# Shaping a nanobody against the mRNA interferase PemK

The target is bacterial PemK: MKHEAGRVVLIPFPFSDPKSQKKRPVLMLTAPDGFGDFIALAITSKGYHANAVTLVQDDMEEGVLPKPSWIRTDKVFTLSHDFIVSMVGRVSGKVVEQAVMGLCNKVSA

The starting nanobody is: QVQLVQSGGGLVQAGGSLRLSCAASVRDFSSYLVGWYRQAPGKQRELVADILSNGYTNYADSGKGRFTISRDNAKNTVYLQMNRLKPEDTAVYYCHAFDWLDDTDSAWGQGTQVTVSS

This is the structural model for those sequences.
């Protein structure tokens, strides 16, 4: 299983409960580091988000996105690859660049 | 809201096999993570296996190598093939569907008893 930047994966939610039945999608911004940790942004299909990058099926290089969605550039997490439950797919490099730029703009404001 | 109807289960001798089915009542099942859980008397409900519409699967250690989850998207049905059953597999088995993208719809099946006699 390749864990790399641009992957969309499912993680148990809340992220502090690895046995949760609820799973939420996140976009990996980095590959796991030497301790297996990676940086990620939350993905949602609920409502409009002013600080979000639009994600549609045409943006997916791999996998299926059931509905138009948003990458939340204001919802950043450090997560362990050990808790990745499923691999949804992968977004284009352009989407990753937009997401990183959005995060950087948010934290530099 | 998704509704789930289970079938299969019953009494089987150790070493035997059973196939569980979980049929969904939604028009588009593709956004759901579907899994099988089990609950033995006096124990907490635990994941057995789950599957996404793209065929990606996850298995708990207890049934790894013996259990196979599969999905027929045309029939909106998920199956659990259980082989080489052991008395320790005795439990009520539940299917669960969760809309992983919306997080607004989930459901449990009604449960089916699996009893493995030694």
């Amino acid at each position: 299983m390749k864990h790399e930047a641009g992957r969309v994966v499912l993680i148990p939610f809340p992220f502090s409960d690895p046995k949760s039945q609820k799973k939420r999608p996140v976009l990996m911004l980095t590959a796991p580091d030497g301790f297996g940790d990676f940086i990620a942004l939350a993905i949602t299909s609920k409502g409009y988000h002013a600080n979000a990058v639009t994600l549609v099926q045409d943006d997916m290089e791999e996998g299926v996105l059931p509905k138009p969605s948003w990458i939340r550039t204001d919802k950043v997490f450090t997560l362990s690859h050990d808790f990745i439950v499923s691999m949804v797919g992968r977004v284009s490099g352009k989407v990753v660049e937009q997401a990183v730029m959005g995060l950087c703009n948010k934290v530099s404001a | 809201q998704v509704q789930l109807v289970q079938s299969g289960g019953g009494l089987v001798q150790a070493g035997g096999s059973l196939r569980l089915s979980c049929a969904a009542s939604v028009r588009d099942f593709s956004s759901y993570l579907v899994g099988w859980y089990r609950q033995a008397p006096g124990k907490q409900r635990e994941l057995v296996a789950d599957i996404l519409s793209n065929g990606y699967t996850n298995y708990a250690d207890s049934g790894k190598g013996r259990f196979t989850i599969s999905r027929d998207n045309a029939k909106n049905t998920v199956y659990l093939q259980m082989n080489r059953l052991k008395p320790e597999d005795t439990a009520v088995y539940y299917c669960h569907a969760f809309d992983w993208l919306d997080d607004t719809d989930s459901a449990w099946g009604q449960g089916t008893q699996v009893t493995v006699s030694s």

The site on PemK includes a nonpolar patch (L10, P25, P66, V88) and several basic residues (K22, K23, R24, K46, K67). The nanobody meets it with all three CDR loops and part of its framework. Numbering is sequential along each chain, with no antibody scheme, and residues below belong to the nanobody unless marked as PemK's or the target's.

All structures and outcomes here come from computed predictions, and real binding may differ. Each mutant is built on and compared with the incumbent, the best design so far.

## CDR2 and the tip of CDR3

Is the D50->Y + D102->S mutant worse at binding than the starting design?

Yes, it is predicted to be far worse. D102 normally forms a salt bridge with target K67 and hydrogen-bonds to target S45, while D50 only grazes target V85. The mutant cannot be placed reliably. Losing acidic groups at a basic site is a plausible cause, though the bulky tyrosine could also interfere.

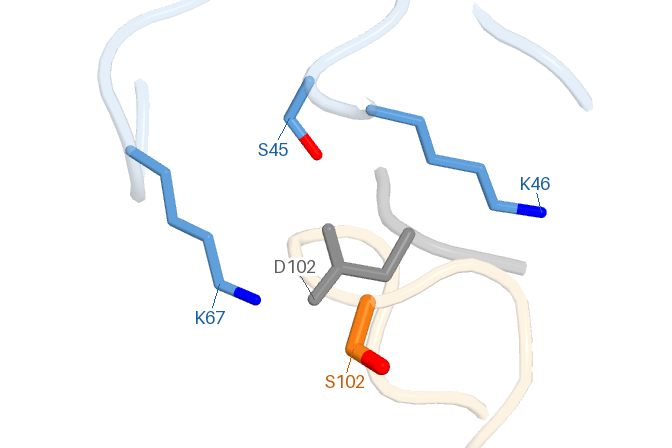
D102->S is overlaid on the earlier pose near target S45, K46 and K67, with the old side chain gray, the new one orange and the target's residues blue. These views use one predicted model apiece and draw its polar contacts as dashes; the text counts only contacts that most of the models share.

Imagine the incumbent with only W100->F + L101->S changed. How would its affinity compare?

Its predicted affinity is far lower. W100 lies across the target's nonpolar patch, L101 rests against target S45, P66 and K67, and both backbones hydrogen-bond to target R24. No trustworthy pose emerges with both side chains shortened, perhaps because too little nonpolar surface is buried.

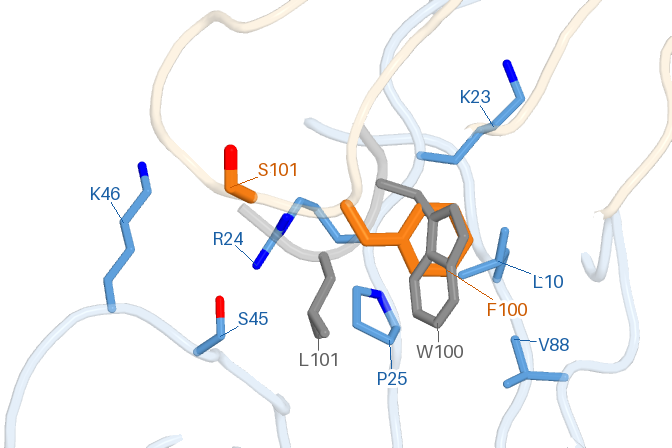
W100->F + L101->S is overlaid on the earlier pose beside target L10, R24, P25, S45 and V88.

What is the expected binding outcome of N58->D?

Probably improved binding, so this mutant becomes the incumbent. N58 in CDR2 skims target V85, whereas D58 lightly touches target K23. Nearby D50 gains a salt bridge to that lysine, and L52 loses contact with target S86. Aspartate is about the size of asparagine, so the benefit likely comes from its negative charge.

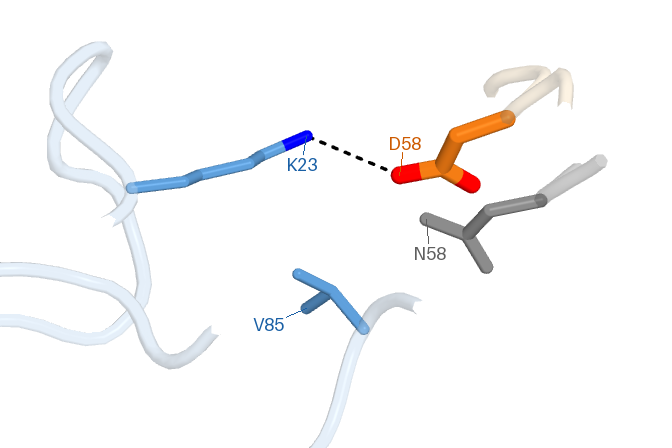
N58->D is shown with target K23 and V85.

## The aromatic pair in CDR3

If F98->V + W100->F were the only difference from the incumbent, would binding stay the same?

No, it is predicted to decrease. F98 lies against target K22 and K23, but valine finds no lasting contact. F100 keeps most of the tryptophan's partners and loses target P25. Either reduction in packing could account for the decline.

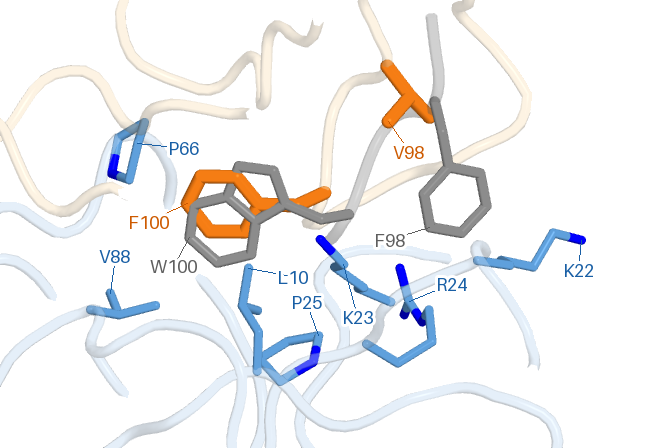
F98->V + W100->F is shown with target L10, K22, K23, P25 and P66.

Does F98->Y + W100->K make the nanobody less effective at binding?

Yes, far less effective in the prediction. No dependable pose is found, so the new contacts are unknown. Lysine puts a charge where tryptophan covers the nonpolar patch, which seems more disruptive than adding a hydroxyl to F98, but this pair cannot separate the two.

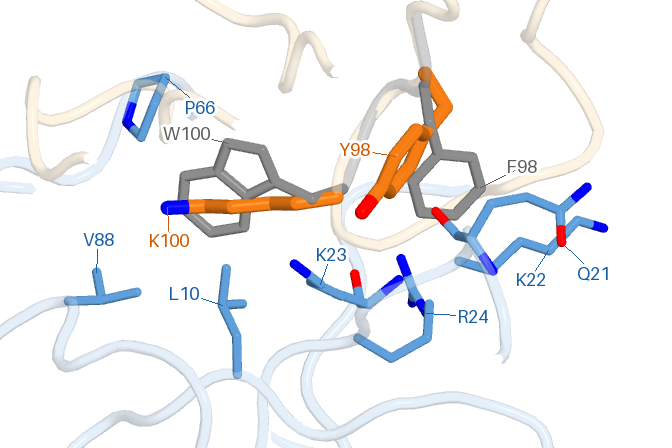
F98->Y + W100->K is overlaid on the earlier pose near target L10, K22, K23, P66 and V88.

## Around the nonpolar patch

Is the S30->F + Y56->I mutant a worse binder than the incumbent?

No, it is predicted to be far better, and both mutations carry forward. In CDR2, I56 leans on target V88, where Y56 meets target M87. In CDR1, F30 only brushes target P66, as serine does, and S31 loses its packing against that proline. Branched isoleucine may suit the valine surface, but these modest shifts neither explain so large a gain nor show which mutation supplies it.

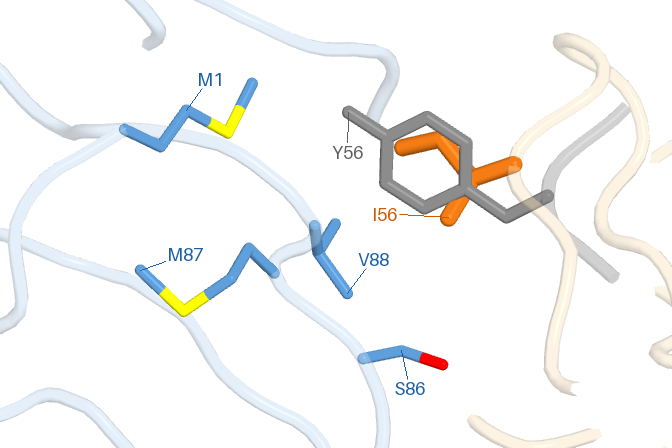
Y56->I is shown with target M1, S86, M87 and V88.

Suppose the incumbent carries L52->S + D99->R. How does its affinity compare?

The modelled affinity is far lower. In the incumbent, L52 of CDR2 touches target L10, and D99 of CDR3 forms a salt bridge with target K67. The mutant has no reliable placement. Serine presumably gives up the nonpolar contact, while arginine could turn attraction into repulsion.

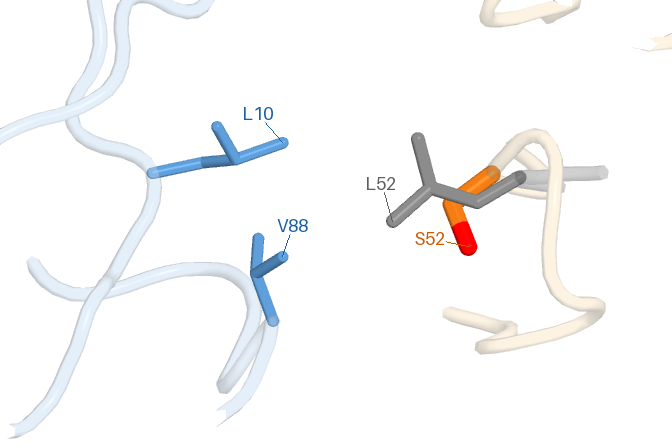
L52->S is overlaid on the earlier pose next to target L10 and V88.

## The middle of CDR3

What should we expect from F98->Q + W100->E?

Probably greatly diminished binding. F98 now lies along target K22, K23 and R24, and W100 still covers the nonpolar patch. With both rings replaced by polar groups, no convincing complex forms. Negative charge may help beside a lysine, but it apparently cannot stand in for this aromatic packing.

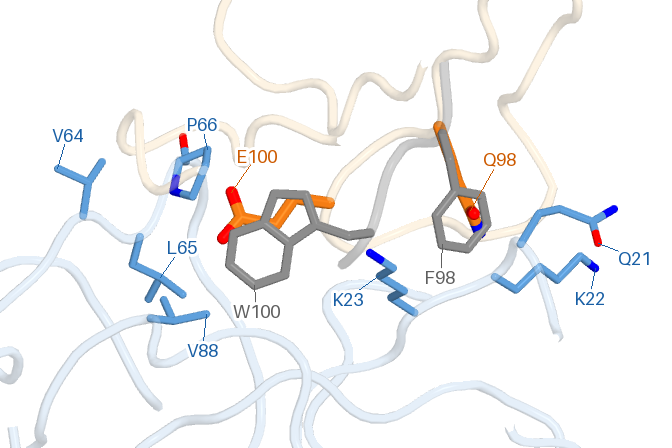
F98->Q + W100->E is overlaid on the earlier pose near target K22, K23, P66 and V88.

With L101->S as the only change, would binding remain the same?

No, it is expected to fall sharply. Leucine nestles against target L65, P66 and K67, while its backbone hydrogen-bonds to target R24, T44 and S45. Serine keeps only the bond to target R24. Farther away, D58 loses a salt bridge it has by now formed with target K23, and new CDR1 contacts do not compensate. The leucine side chain seems to hold the loop where its backbone can bond.

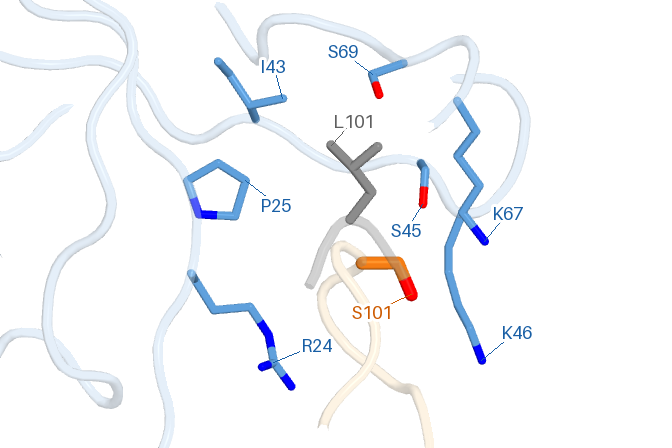
L101->S is shown with target R24, P25, S45 and K67.

Does L101->W leave the nanobody less effective at binding?

Yes, its computed binding is far weaker. Tryptophan is hydrophobic too, yet it yields no credible pose to compare with leucine's. Together with the serine result, this suggests a space that needs filling but cannot take a large, rigid ring.

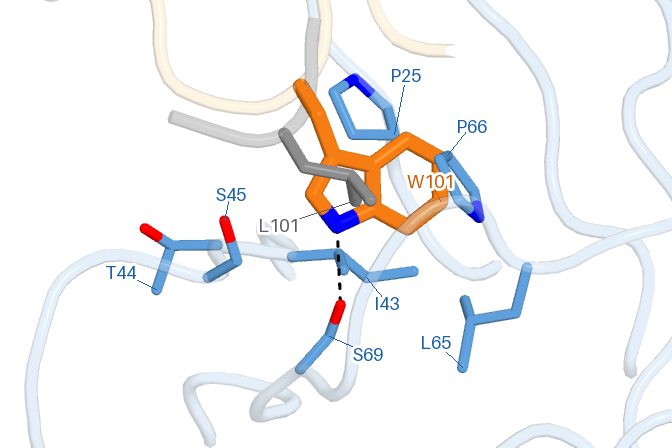
L101->W is shown with target P25, T44, S45, L65 and P66.

## Facing target K23 and V64

Does the N54->S + F98->Y mutant bind worse than the incumbent?

No, it is predicted to bind better and becomes the new incumbent. S54 in CDR2 touches target V64, as asparagine does. Y98 stays against target K22 and trades its other packing for a hydrogen bond to the backbone of target K23. F30 settles onto target V64 and P66, and S31 onto target K67, although L101 loses a hydrogen bond to target S45. Either mutation could be responsible.

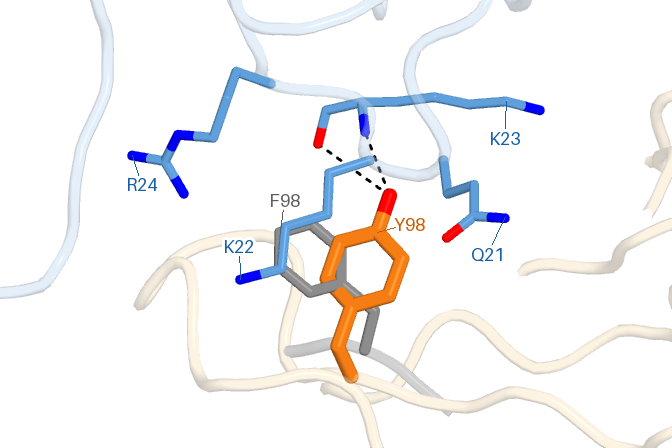
F98->Y is shown with target Q21, K22, K23 and R24.

Picture a version that differs only by F30->V + L33->G, both in CDR1. Where would its affinity stand?

Far below the incumbent's, by prediction. V30 loses target V64 and scarcely reaches target P66, while glycine gives up L33's contact with target K23. S54 and I56 also lose their packing. The spread of these losses suggests that the smaller residues, or glycine's flexibility, unsettle the neighboring loop.

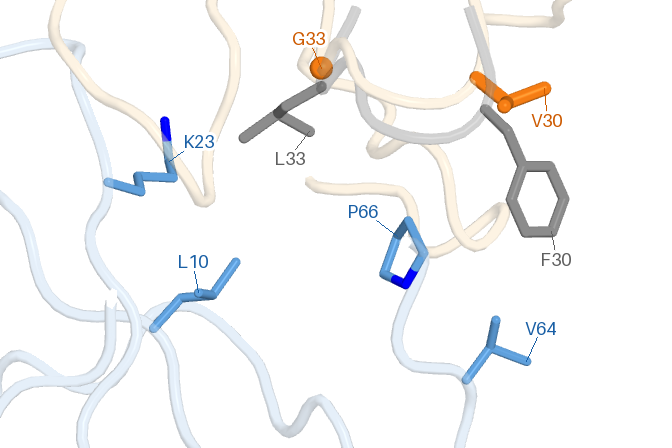
F30->V + L33->G is shown with target L10, K23, V64 and P66.

What is the likely outcome of F30->L?

Predicted binding is about unchanged, and the incumbent keeps F30. Leucine leaves target V64 and only grazes target P66, while the D102 backbone gains a hydrogen bond to target S45. The ring's packing therefore appears dispensable, at least with another sizable nonpolar residue in its place.

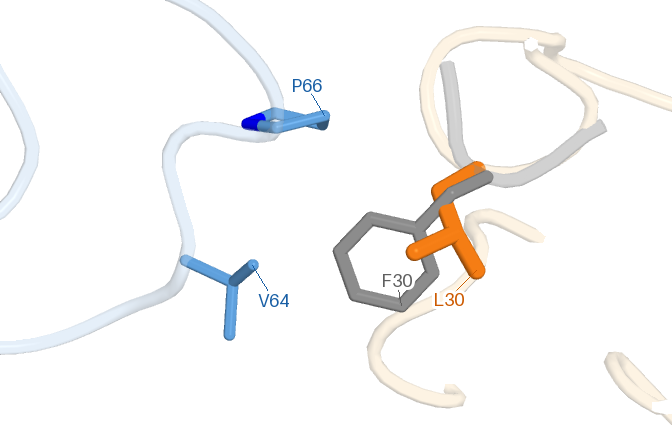
F30->L is shown with target V64 and P66.

If Y98->F were the sole difference, would binding hold steady?

Yes, it is expected to stay about the same, and Y98 is retained. Phenylalanine gives up the hydrogen bond to target K23 but again lies along target K22, K23 and R24. The two rings seem interchangeable, which points to N54->S as the likelier source of the earlier gain, though the contacts of S54 do not explain why.

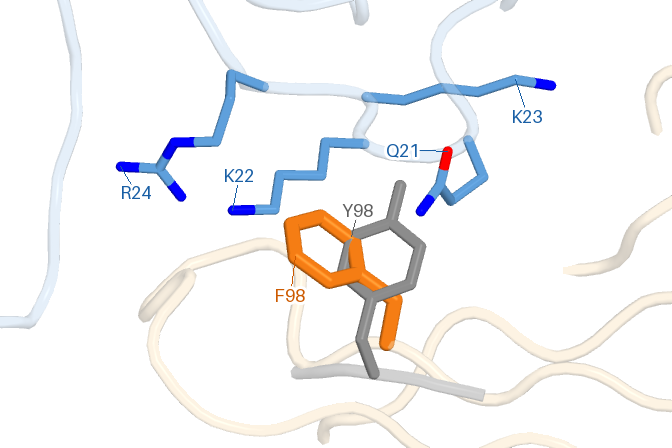
Y98->F is shown with target Q21, K22, K23 and R24.

## Facing target R24 and L10

Does L101->V + D103->R render the nanobody less effective?

Yes, it is modelled as less effective. V101 touches target T44, S45 and P66 but lacks leucine's backbone hydrogen bonds. R103 reaches target F13, yet forfeits D103's salt bridge with target K22 and brings positive charge close to target R24. Poorer seating of CDR3 and charge repulsion may both contribute.

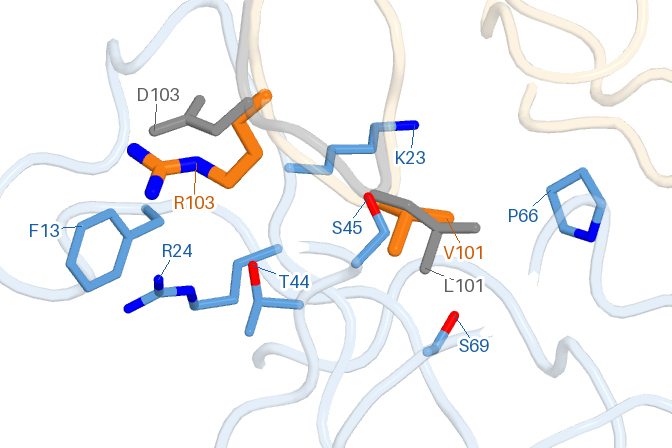
L101->V + D103->R is shown with target F13, R24, T44, S45 and P66.

Is the L33->F + L52->A mutant worse at binding than the incumbent?

Yes, far worse in the prediction. F33 keeps the contact with target K23 and adds target L10, which the shortened A52 now hardly reaches. Framework Y37 loses its hold on target Q21, and S54 leaves target V64. The larger ring may shift the nanobody, or alanine may leave a gap that the ring cannot fill.

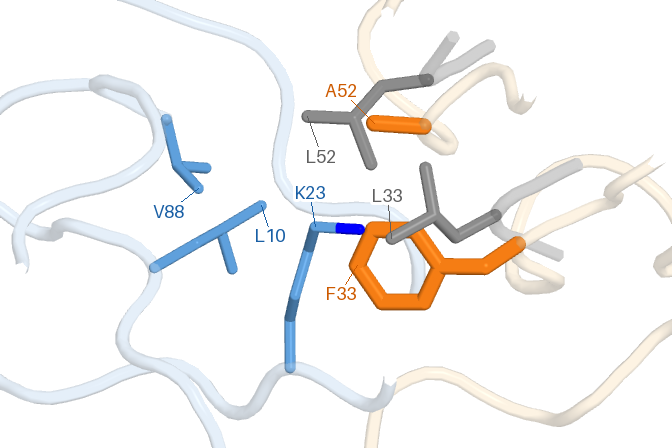
L33->F + L52->A is shown with target L10, K23 and V88.

## The whole interface

The best design carries S30->F + N54->S + Y56->I + N58->D + F98->Y. It is predicted to bind far better than the start, with a confidently modelled interface.

Its sequence is: QVQLVQSGGGLVQAGGSLRLSCAASVRDFFSYLVGWYRQAPGKQRELVADILSSGITDYADSGKGRFTISRDNAKNTVYLQMNRLKPEDTAVYYCHAYDWLDDTDSAWGQGTQVTVSS

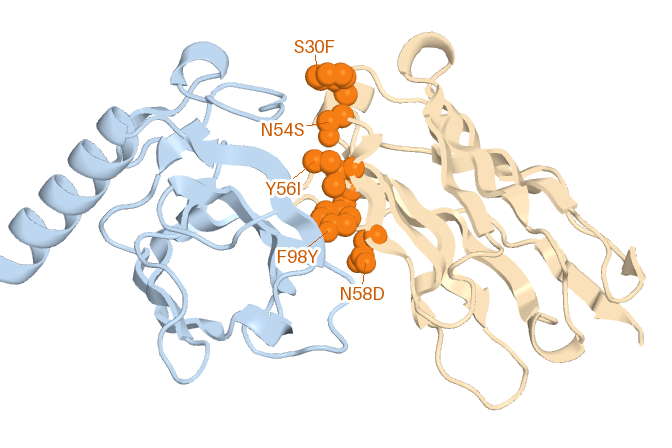
The final complex shows PemK in pale blue and the nanobody in pale orange, with side chains that differ from the start as orange spheres.

What does PemK want from a binder?

The predictions favor a hydrophobic CDR3 tip with acidic residues around it. The clearest case is leucine at 101, where serine and tryptophan each fare far worse. Position 98 accepts phenylalanine or tyrosine. Tryptophan at 100 spans the nonpolar patch, and every mutant replacing it loses ground, though always alongside another mutation.

Among the acids, D50 and D58 pair with target K23, D99 and D102 with target K67, and D103 with target K22, with only D58 tested alone. Around them, the favored designs keep leucines at 33 and 52, serine at 54, isoleucine at 56, and phenylalanine or leucine at 30. The predictions argue against putting charge on the nonpolar patch, shrinking the interface leucines, or replacing aspartates with arginine beside PemK's basic side chains.